# Substitutions in a minibinder against a DinB-like protein

The target was a DinB-like domain-containing protein from the Asgard group.

Target sequence: MKKSLFLDICRENYLALMKMLEQTIILCPNELWADKSNQPQFWQEIYHTLFYLDFYFGNNWKKKPERFDVEENLGEVPETILSKEDLLSYLEEMREKCIDVLSNVTTNELQGKNSYFWTGSTLSHKLVYNIRHSQHHVGKINLLLSTNGIEAAKWVIDPKKK

Starting minibinder: HLSLSDLMFRLAEALYRGDEAEAQELRRQLREHAEAREAAASSSPADRLSAAQARRVIRAAEKLLRALRRSKRTGNPRESEQLLDQFISLAMGQ

Co-folded model of the target and the binder:
Amino acid sequence: MKKSLFLDICRENYLALMKMLEQTIILCPNELWADKSNQPQFWQEIYHTLFYLDFYFGNNWKKKPERFDVEENLGEVPETILSKEDLLSYLEEMREKCIDVLSNVTTNELQGKNSYFWTGSTLSHKLVYNIRHSQHHVGKINLLLSTNGIEAAKWVIDPKKK
Amino acid sequence: HLSLSDLMFRLAEALYRGDEAEAQELRRQLREHAEAREAAASSSPADRLSAAQARRVIRAAEKLLRALRRSKRTGNPRESEQLLDQFISLAMGQ
Repeated sequence: MKKSLFLDICRENYLALMKMLEQTIILCPNELWADKSNQPQFWQEIYHTLFYLDFYFGNNWKKKPERFDVEENLGEVPETILSKEDLLSYLEEMREKCIDVLSNVTTNELQGKNSYFWTGSTLSHKLVYNIRHSQHHVGKINLLLSTNGIEAAKWVIDPKKK
Repeated sequence: HLSLSDLMFRLAEALYRGDEAEAQELRRQLREHAEAREAAASSSPADRLSAAQARRVIRAAEKLLRALRRSKRTGNPRESEQLLDQFISLAMGQ
């Protein structure tokens, strides 16, 4: 199967944003994680980001992710709080899913129909939409760290470097 | 009872299929959700946010249902297609 520059660029950007997201989880002090003075709470933004990474790497927009039985909508406050360990585990699963999905996509599929119609007409559109959405939330999470006097996650240029 | 997430996903599917009866029932359940949050004894900021989100979705769904009826009369789906995109974006992933 012939490698695609587009898929290489997608892979690099997904891995970079996921590395930034990982840093935000690590950097967050315990007292900020579920601080109710924030709406949404810090952990909710993380979970929402991972939930929709999971969703957009799927192939059926009518089936929501089932990794946790926890509300992802940022308009709610769930009864259950997901821990750093839970969300770091989910992040690693999404890293693996990202690599698997992008390794199996053909050039024909990239230009093929995308059932997630609001993200654009082709699979390529959905892949870029997912990057945009995920990085949007990483930006919000970094702002929350900064406004609490915590050093924000560093911008990742090359996800392969430490 | 269904979570807000479940209501959003099911309403999006019903509107996509054009199932007006199911869409109206899910709108009714969303309205009940909003009313329950508004009536909460403490009326927390989170409860107000949840109710406001549900009511925004209810209004967006109604606007789309009206556009779907107009599309059937005129044969022009442009407005309803645009509103469906906007509804999905509102309900599923902001």

All structures and effects on binding here were computed predictions, presumably reasonable but never measured.

Candidate 1. Binding after Asp6Glu, in the binder's first helix, was predicted to be weaker. Aspartate had formed a salt bridge with target Lys64, whereas glutamate only rested against it, and binder Ser5 lost its hydrogen bond to that lysine. The charge was unchanged, so the extra length probably spoiled the geometry. The starting design remained the running best.

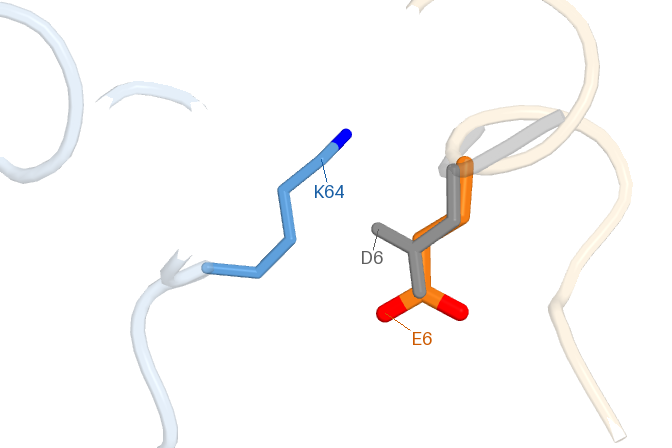
Asp6Glu beside target Lys64, with the old binder laid onto the new pose, the old side chain gray, the new one orange and the target blue. Here and below, any dashes link polar atoms that lie close in one sampled model; the description keeps to bonds found in a majority of the models.

Candidate 2. Leu4Met, also in helix 1, brought a predicted loss in complex formation. Leucine had sat against target Asn73 and Glu76, but methionine only grazed them, and the binder shifted. A branched side chain may have fitted this loop better than a long, flexible one.

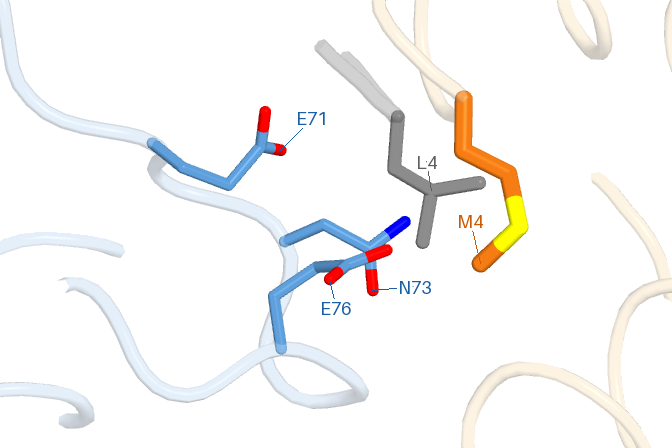
Leu4Met with target Glu71, Asn73 and Glu76.

Candidate 3. For Ser5Thr in helix 1, the computed result was a loss relative to the running best. Serine had hydrogen-bonded to target Lys64 and Glu72 and, through its backbone, to Glu71. Threonine bonded to target Glu72 and Asn73 in a shifted pose, suggesting that its extra methyl group did not fit the original arrangement.

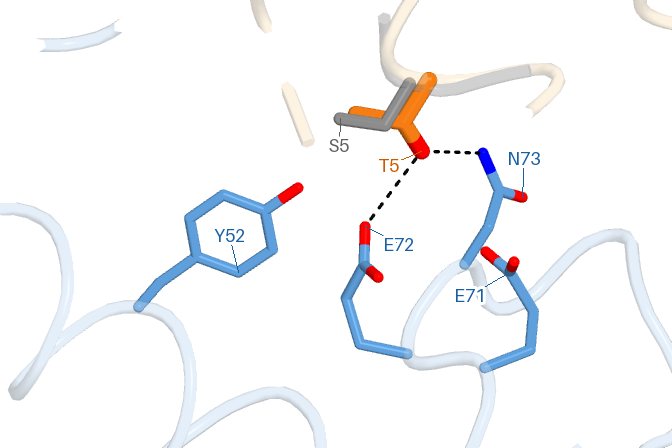
Ser5Thr overlaid in the new pose, with target Tyr52, Glu71, Glu72 and Asn73.

Candidate 4. Modelled binding after Arg10Glu in helix 1 was weaker. Arginine had made no consistent contact, and glutamate only brushed target Trp61 and Lys62. Binder Leu4 lost contact with target Glu76, but these small changes did not clearly explain the result.

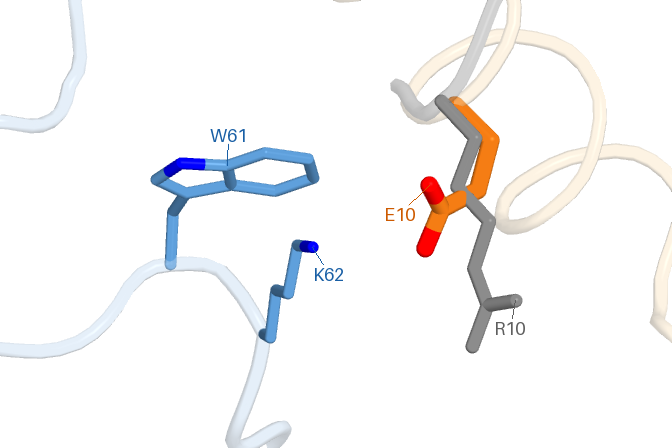
Arg10Glu overlaid in the new pose, with target Trp61 and Lys62.

Candidate 5. Phe9Tyr in helix 1 led to a large predicted loss in complex formation. Phenylalanine had nestled against target Phe51, Phe55 and Lys64. Tyrosine gave up that packing for a hydrogen bond to target Tyr52, and contacts elsewhere along the helix loosened. The largely nonpolar patch probably could not accommodate a hydroxyl, which is costly to bury without a partner.

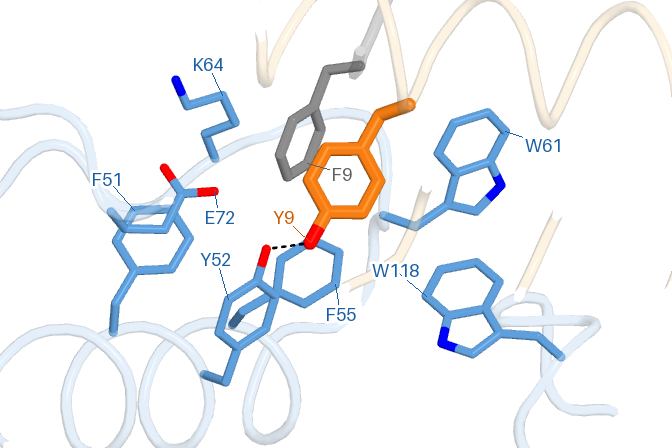
Phe9Tyr among target residues including Phe51, Tyr52, Phe55 and Lys64.

Candidate 6. The Ala91Met variant, altered in helix 4, was computed to be about level with the running best. Alanine had skimmed target Asn73, and methionine made only glancing contact with that residue and target Tyr52. The binder's tail gained a hydrogen bond to target Tyr129 but lost those to His48 and His133, perhaps an even trade. The substitution was not kept.

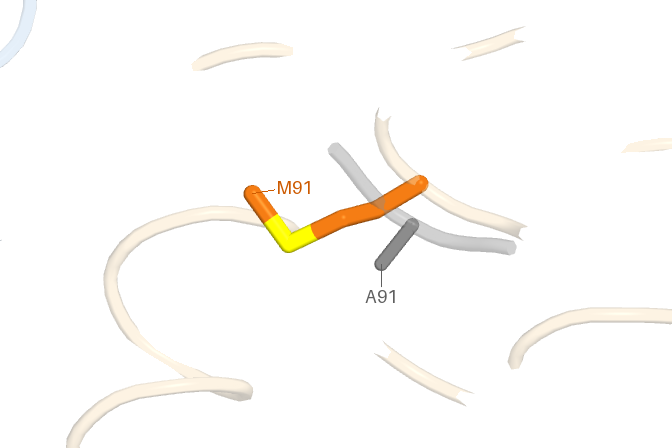
Ala91Met, with no target residue near enough to be drawn.

Candidate 7. Binding after Glu13Gln in helix 1 was predicted to be stronger. Glutamate had leaned on target Lys62. Glutamine kept that contact, added packing against target Trp61 and hydrogen-bonded to the backbone of Lys62. An amide can donate a hydrogen bond to a backbone carbonyl, which a charged carboxylate cannot, and this plausibly explained the gain. This candidate became the running best.

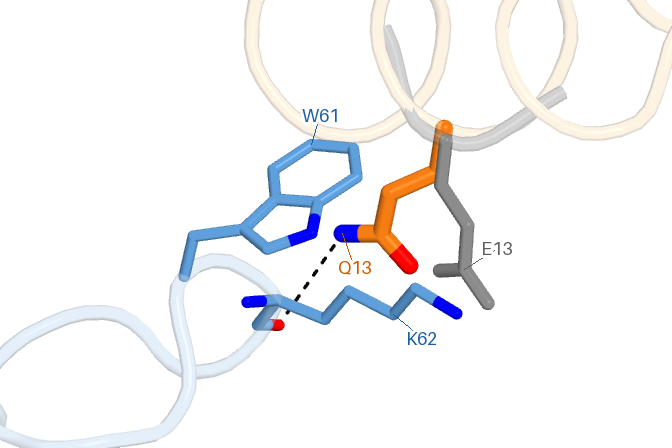
Glu13Gln with target Trp61 and Lys62.

Candidate 8. The modelled consequence of Leu49Glu, in helix 3, was a large loss in complex formation. Leucine had only lightly touched target Gln39, Leu74 and Gly75, yet with glutamate the binder could not be placed reliably. A charge may have been unwelcome here, though such light contacts left the cause uncertain.

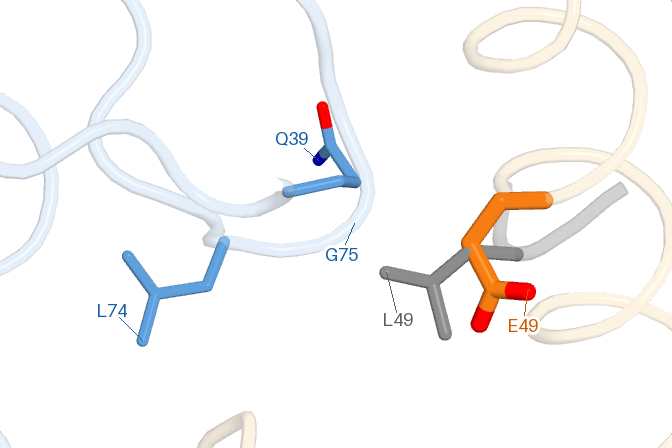
Leu49Glu with target Gln39, Leu74 and Gly75.

Candidate 9. For Arg37Tyr in helix 2, predicted binding fell far below the running best. Arginine had formed a salt bridge with target Glu76. Tyrosine still touched and hydrogen-bonded to that glutamate, but binder Ser50 lost its own bond to it. A neutral hydrogen bond was apparently a poor replacement for paired charges.

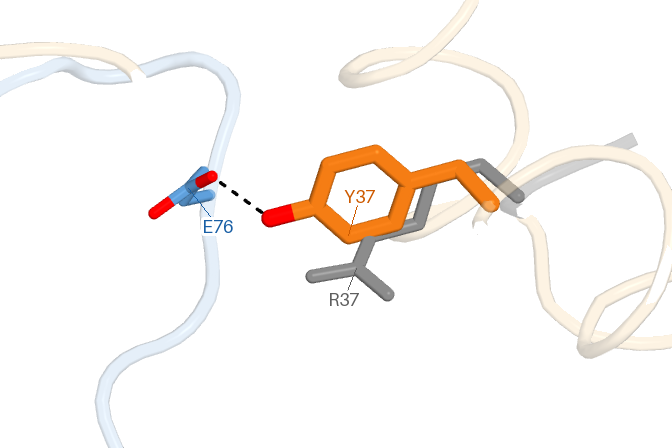
Arg37Tyr with target Glu76.

Candidate 10. Binding after Arg37Pro, at the same position, was computed to be much weaker. The salt bridge to target Glu76 vanished, and proline found no lasting contact. Proline may also have distorted the helix, but the missing positive charge was something both replacements shared.

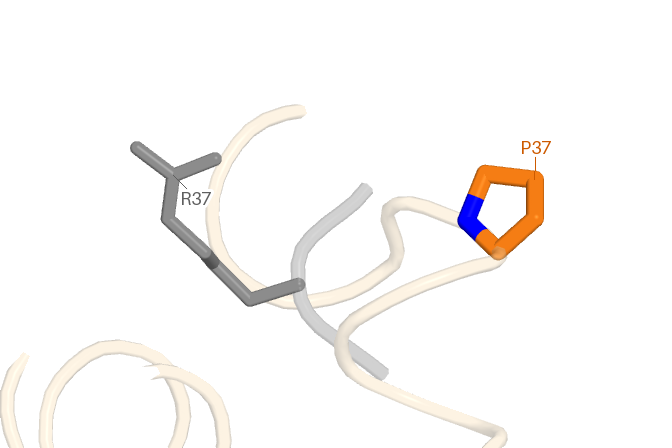
Arg37Pro overlaid in the new pose, with no target residue near enough to be drawn.

Candidate 11. Asp47Tyr in helix 3 produced a predicted gain in complex formation. Aspartate had no regular partner on the target, whereas tyrosine lay against target Val77. The backbone of binder Ala91 also gained a hydrogen bond to target Asn73. The large ring probably extended the interface by covering nonpolar surface. It was carried forward alongside Glu13Gln.

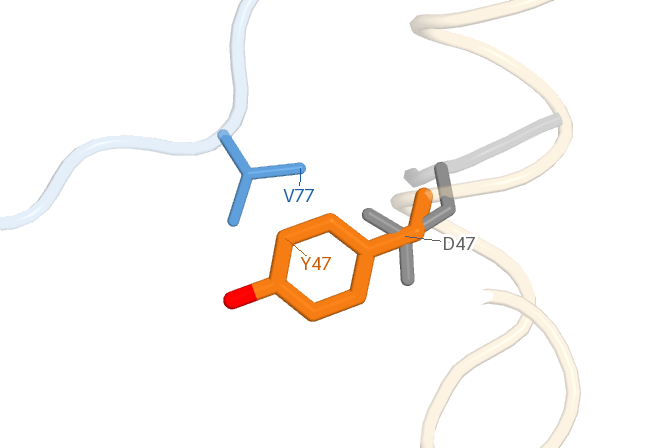
Asp47Tyr with target Val77.

Candidate 12. When Ala12Gly in helix 1 was modelled, the result was a large loss relative to the running best. Alanine had just reached target Trp61, and glycine just reached target Phe117. The pose moved, and binder Ser5 lost its bonds to target Lys64 and Glu71. Since glycine favors helices much less than alanine, a less stable helix may have been responsible.

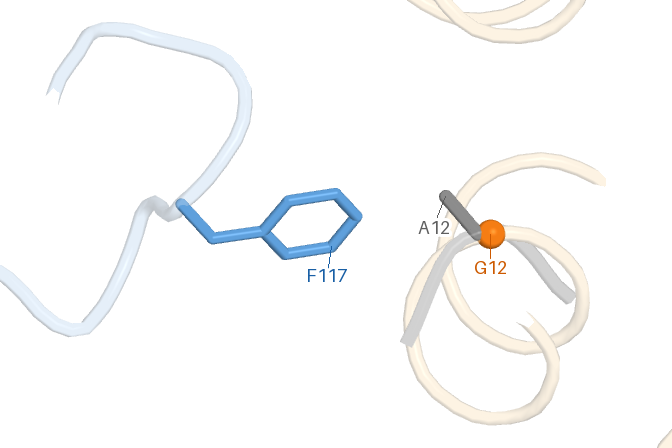
Ala12Gly overlaid in the new pose, with target Phe117.

Candidate 13. Predicted binding after Tyr16Gln in helix 1 was about the same. Tyrosine had contacted target Trp61, Lys62 and Phe117, and glutamine held on to the aromatic partners while losing the lysine. A ring therefore seemed dispensable at this position, although the running best kept its tyrosine.

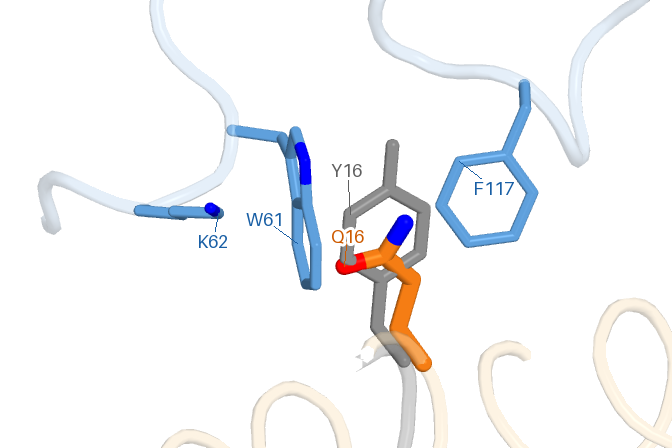
Tyr16Gln with target Trp61, Lys62 and Phe117.

Candidate 14. Ala12Phe in helix 1 caused a large computed loss in complex formation. Alanine had made only faint contact with target Trp61, and phenylalanine yielded no trustworthy pose to inspect. Crowding was a plausible cause. Taken with the glycine result, this suggested a position that needed a small, helix-friendly residue.

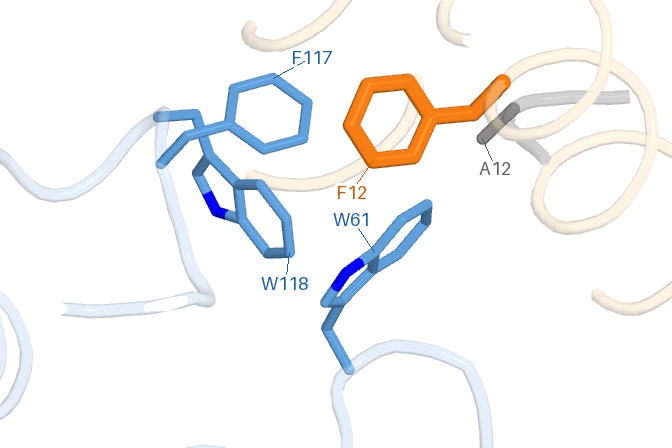
Ala12Phe with target Trp61, Phe117 and Trp118.

Candidate 15. The Leu84Glu variant, altered in helix 4, was predicted to bind far more weakly than the running best. Leucine had rested on target Phe117, and with glutamate the binder's placement became uncertain. A carboxylate, which prefers water, was probably a poor partner for that nonpolar ring.

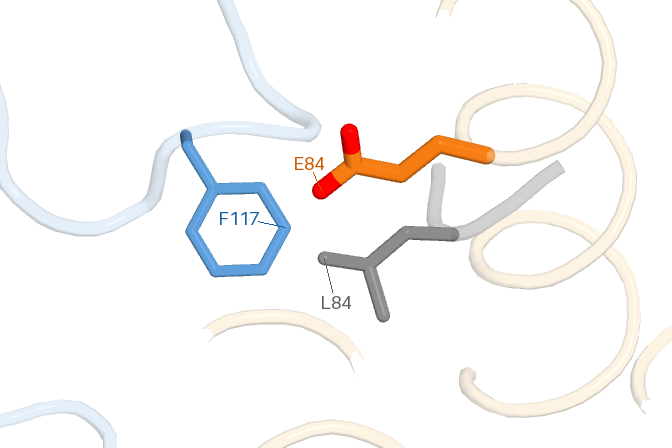
Leu84Glu with target Phe117.

Candidate 16. Binding after Met92Gln in helix 4 was expected to be about unchanged. Methionine had lain against target Phe55 and Trp118, with its backbone hydrogen-bonded to Tyr52. Glutamine instead packed against target Tyr52 and hydrogen-bonded to Tyr56, while binder Gly93 lost its bond to target His133. The new contacts may have offset those lost, and the substitution was not kept.

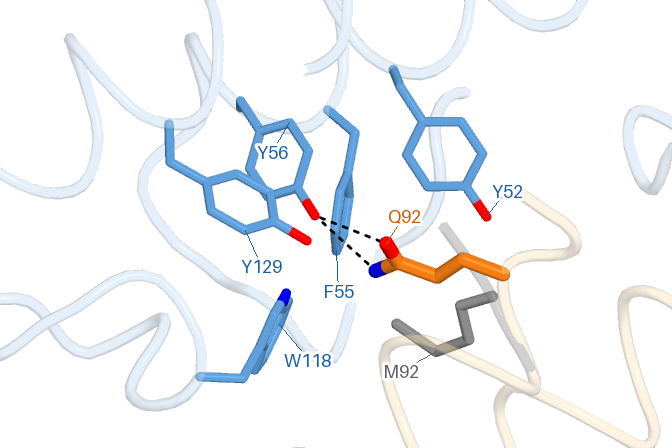
Met92Gln with target Tyr52, Phe55, Tyr56, Trp118 and Tyr129.

The best design overall combined Glu13Gln and Asp47Tyr. It was predicted to bind far better than the starting design, with a confidently modelled interface.

Final sequence: HLSLSDLMFRLAQALYRGDEAEAQELRRQLREHAEAREAAASSSPAYRLSAAQARRVIRAAEKLLRALRRSKRTGNPRESEQLLDQFISLAMGQ

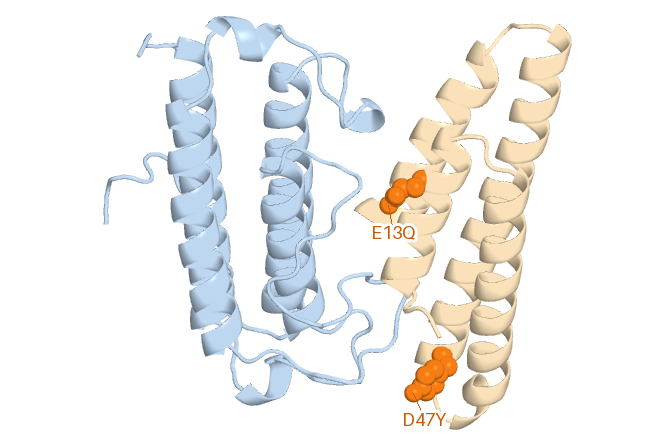
The final complex, with the target pale blue, the binder pale orange and the side chains of binder Gln13 and Tyr47 as orange spheres.

Against the target's aromatic surface, the predictions favored mostly nonpolar partners: binder Phe9 on target Phe51 and Phe55, and binder Leu84 on target Phe117. Binder Ile88 also covered target Phe117 and Trp118, though it was never varied. Binder positions 16 and 92 were more forgiving, each accepting glutamine.

Along the target's loops, the predictions favored closely fitted side chains. These were binder Asp6 for target Lys64, binder Arg37 for target Glu76, and binder Leu4 and Ser5 along the target stretch from Glu71 to Glu76. The gains came from an amide at binder position 13, reaching the backbone of target Lys62, and an aromatic ring at binder position 47, covering target Val77.

In the binder, the predictions argued against lengthening or enlarging residues 4 to 6, adding a hydroxyl to Phe9, removing the positive charge at 37, replacing Ala12 with glycine or a bulky ring, and placing glutamate at 10, 49 or 84. Even positions that scarcely met the target could not be assumed free to change.